The target is a tetratricopeptide repeat protein from Streptomyces.

Target sequence: MSTGHSPQGSRPEPTVAPQTPAPCTPADDTTAAQQEATKSELLRLYWFIHVRLRQNHSSEGDWERLGRMTGRGEAAIELGRLDAARTEFERLREMAQQWSDHPEYRQAVEGQA

Starting binder sequence: QDEYYEFYMEISEVLRDGGKYTLEALKSLARFLRVVIRSVPPSSPVRRNLTNLRRTVLRRIKELEAA

The predicted pose of the binder on its target:
């Protein structure tokens, strides 16, 4: 408490917008890191399914479903609604399960990228 | 980082073959490319490549919708 213990002064680091009466912390580093990791998971899931649909000459309905889940997942991530994003990821994982024997399946579904 | 360039190369090769994607597949791909582009740092050189690729995909979608 001895190094400039003057709370009435501006706090230089912890608050991004000291002008507001109660500073909102719109996101901490953990939330931003969670968003980046969640985007990486979306990219891996999408690409695995995309290649499988292409190789199997899959129906337009399958492609539409993949696109909608991907779009909803990305939108949820951008809004910080990670529970909604997880719901779309479970739907993507359900779609990917038809290829659970594929050598890249575990990396796509359970990988950290 | 390098995986974004791999996406670009693989998608470019498929599109170069022409006509292999249906309309809904191209729409799905355009959505995916938006996610990829927004994940790439603005200074990364591959971002321009991905942006141009997405424009090509969108142009193909328009052609199929007009047919």
């Amino acid at each position: 408490m001895s190094t400039g213990h003057s709370p009435q002064g501006s706090r230089p680091e912890p608050t991004v917008a000291p002008q507001t009466p109660a500073p909102c912390t719109p996101a901490d580093d953990t939330t931003a890191a969670q968003q980046e990791a969640t985007k990486s998971e979306l990219l891996r899931l999408y690409w695995f399914i995309h290649v499988r649909l292409r190789q199997n000459h899959s129906s337009e309905g399958d492609w539409e479903r993949l696109g909608r889940m991907t779009g909803r997942g990305e939108a949820a991530i951008e809004l910080g609604r990670l529970d909604a994003a997880r719901t779309e990821f479970e739907r993507l994982r359900e779609m990917a399960q038809q290829w659970s024997d594929h050598p890249e399946y575990r990396q796509a579904v359970e990988g950290q990228a | 980082q390098d995986e974004y360039y791999e996406f670009y190369m693989e998608i470019s090769e498929v599109l170069r073959d022409g006509g292999k994607y249906t309309l809904e597949a191209l729409k799905s791909l355009a959505r995916f490319l938006r996610v990829v582009i927004r994940s790439v740092p603005p200074s990364s050189p591959v971002r321009r490549n991905l942006t141009n690729l997405r424009r090509t995909v969108l142009r193909r979608i328009k052609e199929l919708e007009a047919a």

All structures and all changes in binding described here are computed predictions, and none has been checked by measurement.

## Candidate 1: E10->L + E24->A

Predicted binding is sharply reduced relative to the starting design, the first baseline. In the binder's first helix, L10 lies against target W47 as the glutamate did. In the second helix, A24 touches target E60, W63 and E64 but loses a backbone hydrogen bond to E60. Removing the like charge beside E60 brings no net benefit, and neither replacement can be blamed alone.

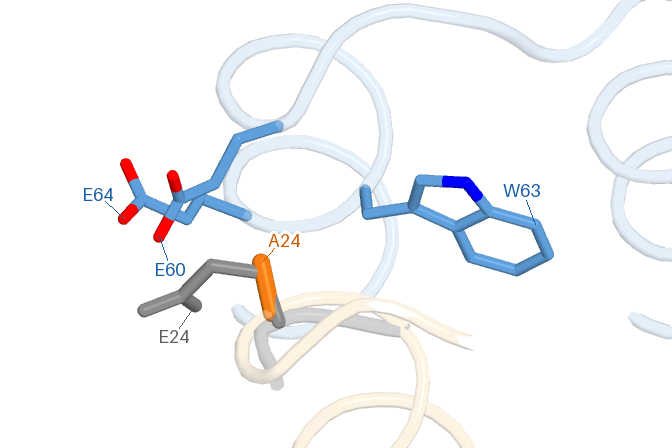
E24->A beside target E60, W63 and E64, with the old side chain gray, the new one orange and target residues blue. These views use one predicted model apiece and draw its polar contacts as dashes; some don't hold up in repeat predictions, and the text doesn't count them.

## Candidate 2: I11->N + S39->H

This pair scores far below the baseline. Binder I11 rests on target W47, while binder S39 only grazes target K39 and L43. The variant has no reliable modelled placement, so its contacts are unknown. Putting a polar amide where a hydrocarbon covered the tryptophan is one plausible cost.

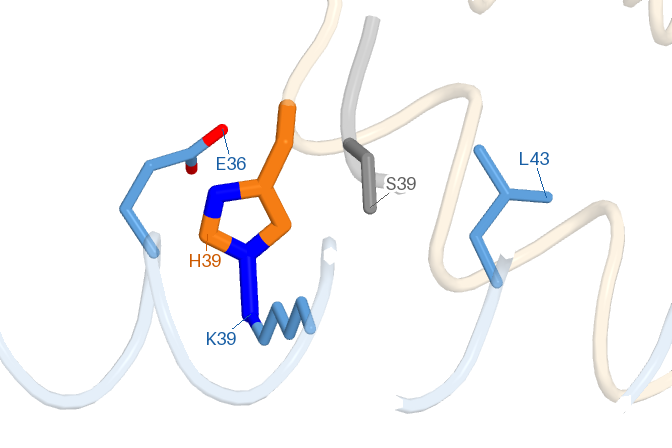
S39->H with target E36, K39 and L43.

## Candidate 3: F32->L

The replacement is predicted to destabilize the complex. From the second helix, leucine reaches the same target residues as phenylalanine, L43, Y46 and W47, and binder Y21 gains contact with target W63. The smaller, nonaromatic side chain probably fills this hydrophobic patch less well.

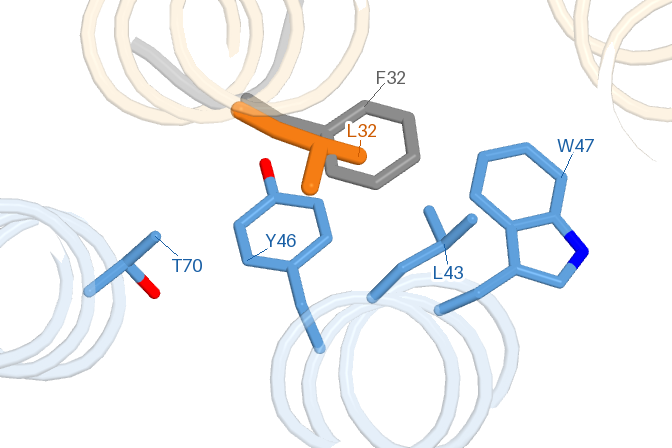
F32->L among target L43, Y46, W47 and T70.

## Candidate 4: S28->Q + R38->E

Computed binding goes down. Binder Q28 keeps the backbone hydrogen bond to target Y46 but loses serine's side-chain bond. At binder position 38, salt bridges to target E74 and E78 become like-charge encounters. Binder E24 and L29 also lose backbone bonds, and a new salt bridge from binder D17 to target R54 apparently cannot compensate.

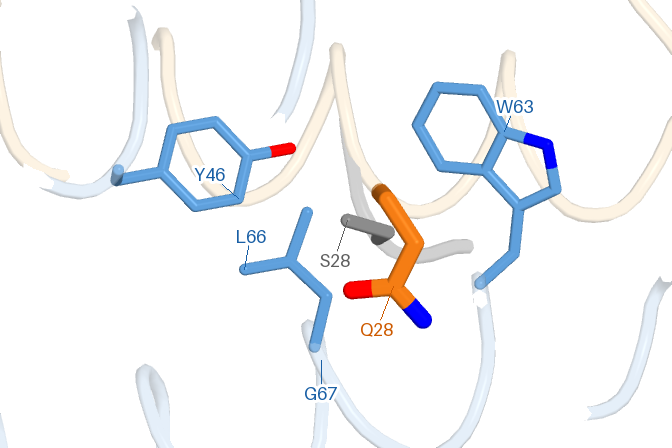
S28->Q with target Y46, W63, L66 and G67.

## Candidate 5: Y4->F + L23->V

The candidate scores below the baseline. Binder residue 4 only brushes target L43 with either ring, and shortening L23 removes a marginal contact with target E60. Such small interface changes do not explain the result.

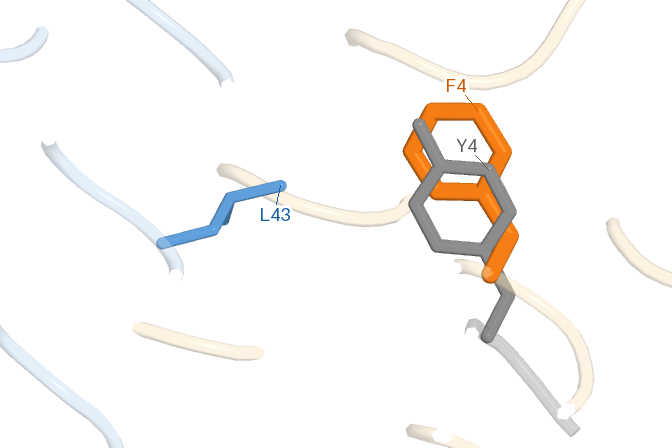
Y4->F near target L43.

## Candidate 6: T22->S + V35->I

Predicted binding is greatly improved. In the binder loop between the first two helices, S22 hydrogen-bonds to target E60, which threonine merely touched. Binder I35 stays against target L43 and E74 while losing L42, and binder E24 gains contact with target W63. The new bond and the larger hydrophobic side chain may both help, but their effects are not separated. Both replacements carry forward into the new baseline.

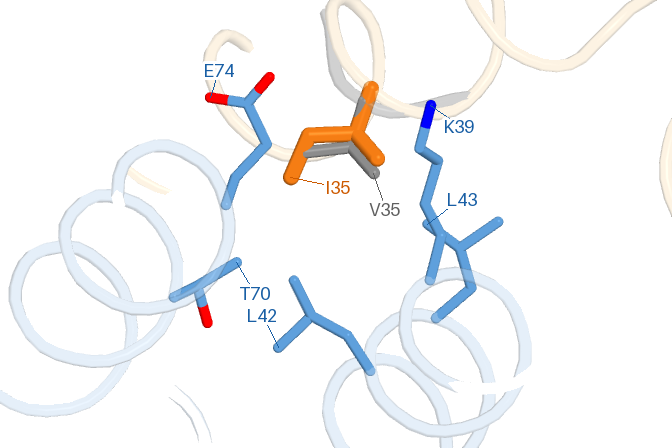
V35->I with target K39, L42, L43, T70 and E74.

## Candidate 7: E10->L + E24->M

Computed binding falls steeply. In this baseline, binder E10 forms a salt bridge with target R54, which leucine cannot make. Binder M24 retains contact with target E64 but loses W63 and E60, including the backbone bond. As in candidate 1, both glutamates go together, so either loss could dominate.

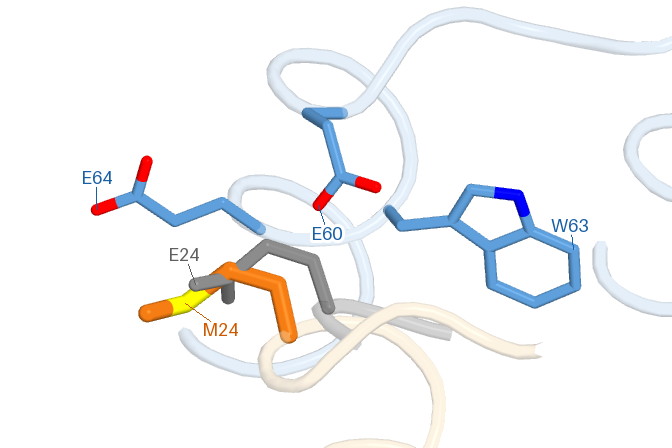
E24->M beside target E60, W63 and E64.

## Candidate 8: F7->M + R31->D

Predicted binding is essentially unchanged. Methionine takes over the first helix's phenylalanine contact with target W47. Binder R31 lies against target G71, whereas aspartate makes no lasting contact, suggesting that this arginine contributes little.

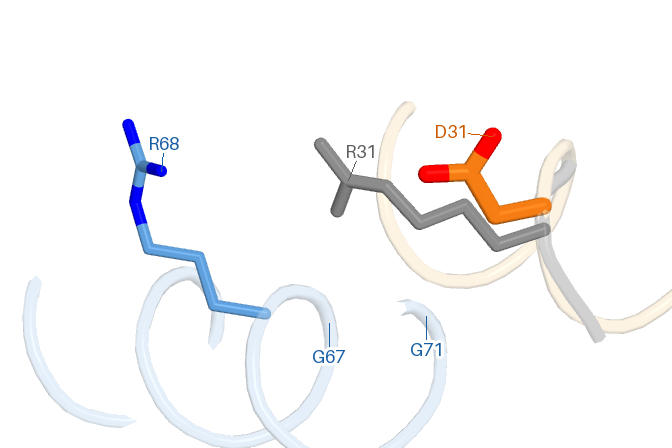
R31->D near target G67, R68 and G71.

## Candidate 9: F7->M

On its own, this replacement scores about level with the baseline and is not kept. Binder M7 again touches target W47; binder L29 gains contact with target H50, and binder E24 loses target W63. Position 7 seems not to need a ring, and the result implies that R31->D was also roughly neutral.

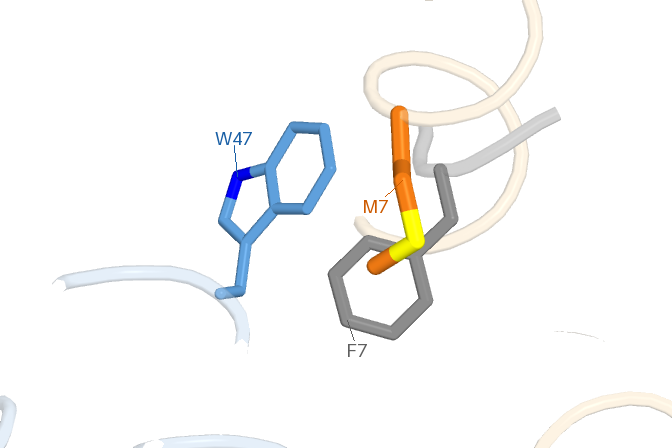
F7->M against target W47.

## Candidate 10: F32->Q + R34->Q

The pair is predicted to destabilize the complex severely. It removes the binder's aromatic ring from target L43, Y46 and W47, along with the arginine that forms a salt bridge to target E74. The modelled arrangement is too uncertain to show new contacts, but glutamine supplies neither a hydrophobic face nor a positive charge.

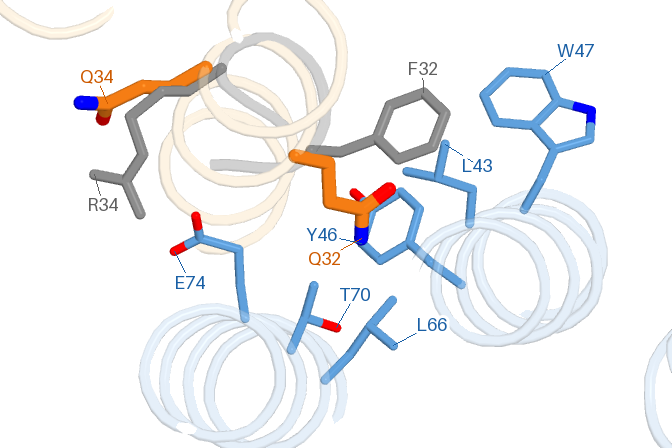
F32->Q + R34->Q laid onto the earlier design's pose, with target L43, Y46, W47, L66, T70 and E74.

## Candidate 11: R31->A + F32->L

This candidate scores far below the baseline. It too lacks a dependable pose, so the fate of the contacts with target G71, L43, Y46 and W47 is unclear. Since F32->L was unfavorable alone and position 31 tolerated aspartate, the missing ring is the likelier cause, though alanine may add to it.

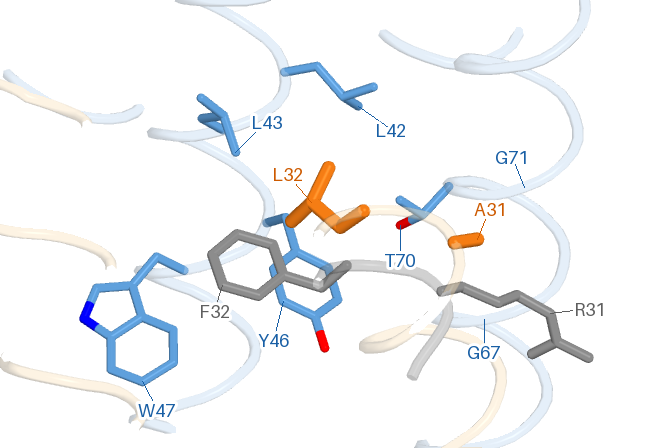
R31->A + F32->L with target L42, L43, Y46, W47, G67, T70 and G71.

## Candidate 12: S22->F

Predicted binding is strongly reduced. The ring touches target S59 and E60 but cannot reproduce serine's hydrogen bond, and binder E24 loses its backbone bond to E60 as well. This loop position appears to suit a small polar residue, with bulk disturbing the start of the second helix.

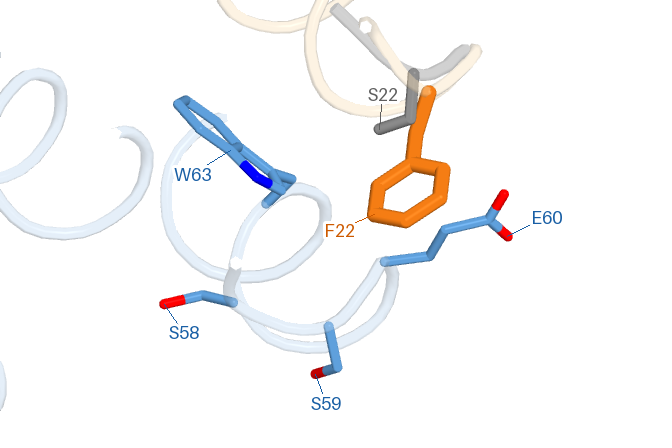
S22->F with target S58, S59, E60 and W63.

## Candidate 13: A25->E

Computed binding goes down by a wide margin. Binder E25 keeps alanine's contact with target W63 and adds a hydrogen bond to it. However, binder Y21 loses its bond and packing with target H50, binder S22 loses its bond to target E60, and binder E24 sits near another like charge, target E64. The longer, charged side chain probably forces a close-fitting region to shift.

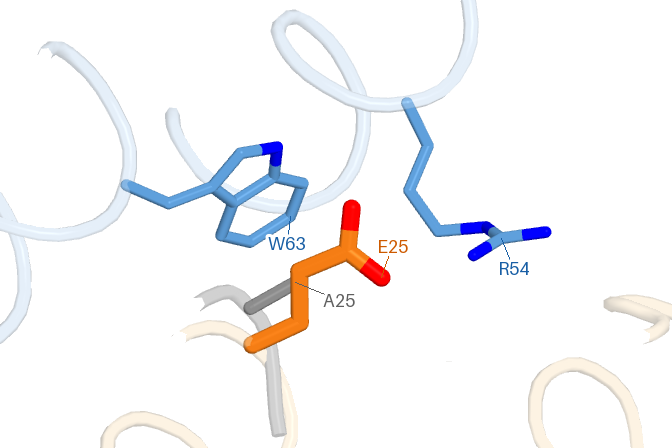
A25->E with target R54 and W63.

## Candidate 14: F32->Y

Adding this hydroxyl is predicted to destabilize the complex greatly. Tyrosine touches the same target L43, Y46 and W47, so the contacts alone give no explanation. The hydroxyl may be crowded, or buried without a hydrogen-bond partner.

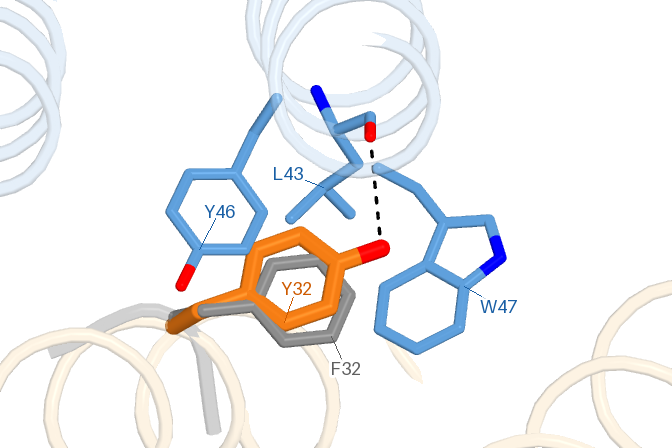
F32->Y among target L43, Y46 and W47.

## Candidate 15: V14->E

The replacement scores below the baseline. In the first helix, glutamate keeps valine's contact with target R54 and adds a salt bridge. Binder E10 already pairs with that arginine in the baseline, so a second acid may not repay the cost of shedding water and replacing a nonpolar side chain.

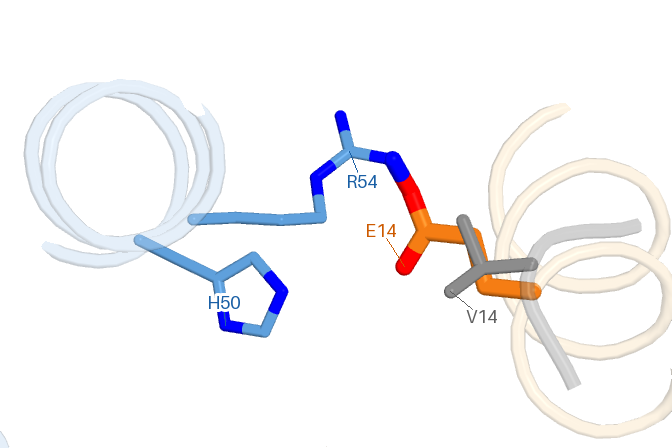
V14->E beside target H50 and R54.

## Candidate 16: I11->V + F32->L

Predicted binding is heavily reduced. Binder V11 still touches target W47, but binder L32 reaches only L43 and Y46. Binder S22 and E24 lose their bonds to target E60, and binder I35 leaves target L43, while binder E3 and Y4 gain contacts with target S40 and L43, respectively. Shrinking two side chains around W47 may unseat the binder, although valine's share is unknown.

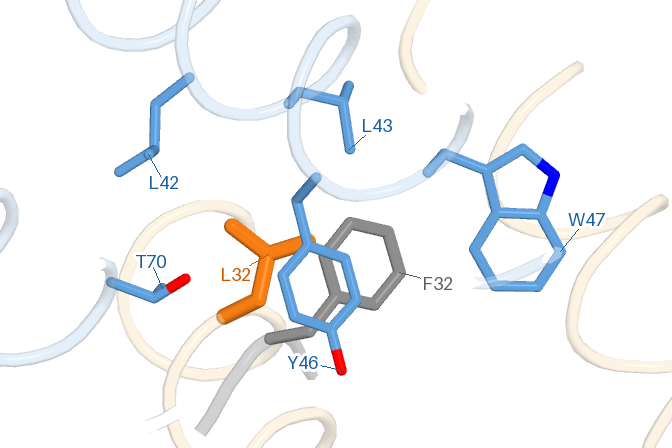
F32->L with target L42, L43, Y46, W47 and T70.

## Candidate 17: F7->Q

Computed binding goes up. Glutamine lies against target W47, as phenylalanine and methionine did, and binder Y4 now packs against target L43. A polar side chain may suit this edge of the patch and let the binder's N-terminal end settle closer, though the contacts only hint at that. The candidate becomes the baseline.

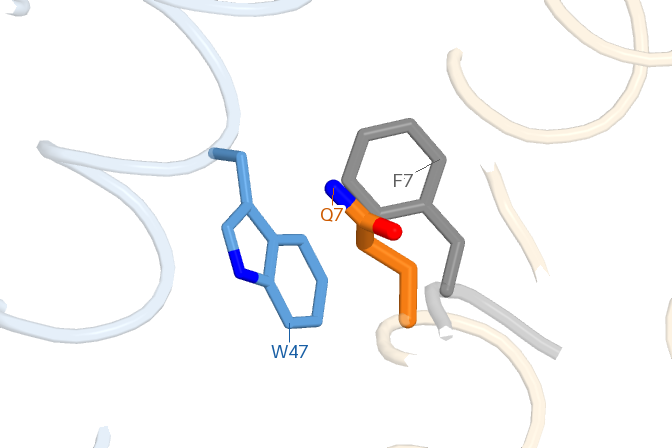
F7->Q against target W47.

## Candidate 18: E10->Y + V36->R

Predicted binding stays about the same, and the pair is not kept. Binder Y10 retains target W47 and R54, adds V51, and exchanges the R54 salt bridge for a hydrogen bond. Binder R36 touches target L43 as valine did. Binder S39 gains a hydrogen bond to target E36, but binder Y4 leaves target L43 and binder Y21 loses its bond to target R54. These gains and losses may cancel.

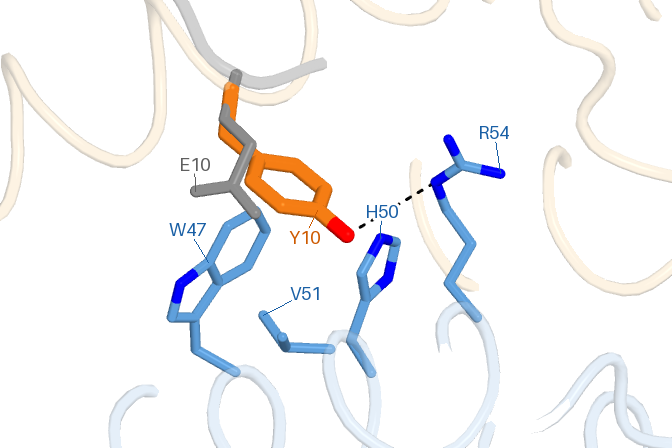
E10->Y with target W47, H50, V51 and R54.

## What the target wants from a binder

The best design is candidate 17, carrying F7->Q + T22->S + V35->I. It scores far above the start and has a confidently predicted interface.

Final binder sequence: QDEYYEQYMEISEVLRDGGKYSLEALKSLARFLRIVIRSVPPSSPVRRNLTNLRRTVLRRIKELEAA

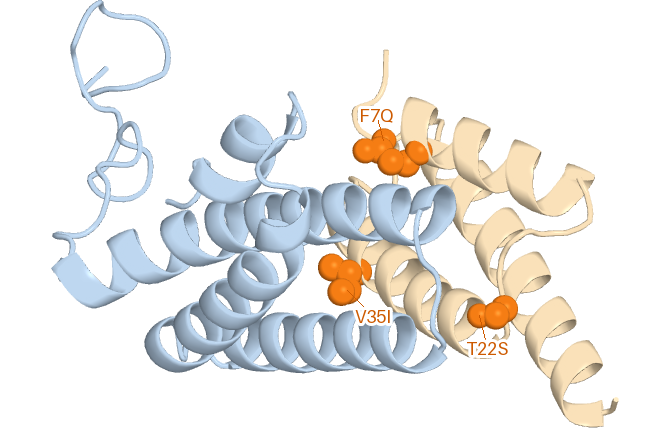
The final complex, with the target pale blue, the binder pale orange and side chains that differ from the start as orange spheres.

The predictions favor a closely fitted hydrophobic center on target L43, Y46 and W47. Phenylalanine at binder position 32 is the clearest preference, since both leucine and tyrosine score lower. Binder I11 and I35 flank it, although neither is tested alone. At binder position 7, glutamine is favored over phenylalanine or methionine.

Around target E60 and W63, the predictions favor small binder residues, serine at 22 and alanine at 25, and the better designs keep binder E24's backbone bond to E60. They also retain the hydrogen bonds from binder Y21 to target H50 and from binder S28 to target Y46, and binder R34 and R38 opposite target E74. Near target R54, binder position 14 favors valine over glutamate, while position 10 may accept either glutamate or tyrosine, both able to bond to the arginine. Binder position 31 appears more permissive.

The predictions disfavor shrinking or adding polarity at binder position 32, bulk at 22 and a long acidic side chain at 25. Replacing both E10 and E24 with nonpolar residues also scores poorly, as does a pair that puts an acid opposite target E74 and E78. An added hydrogen bond or salt bridge is not enough to improve predicted binding, so each needs weighing against the contacts it displaces.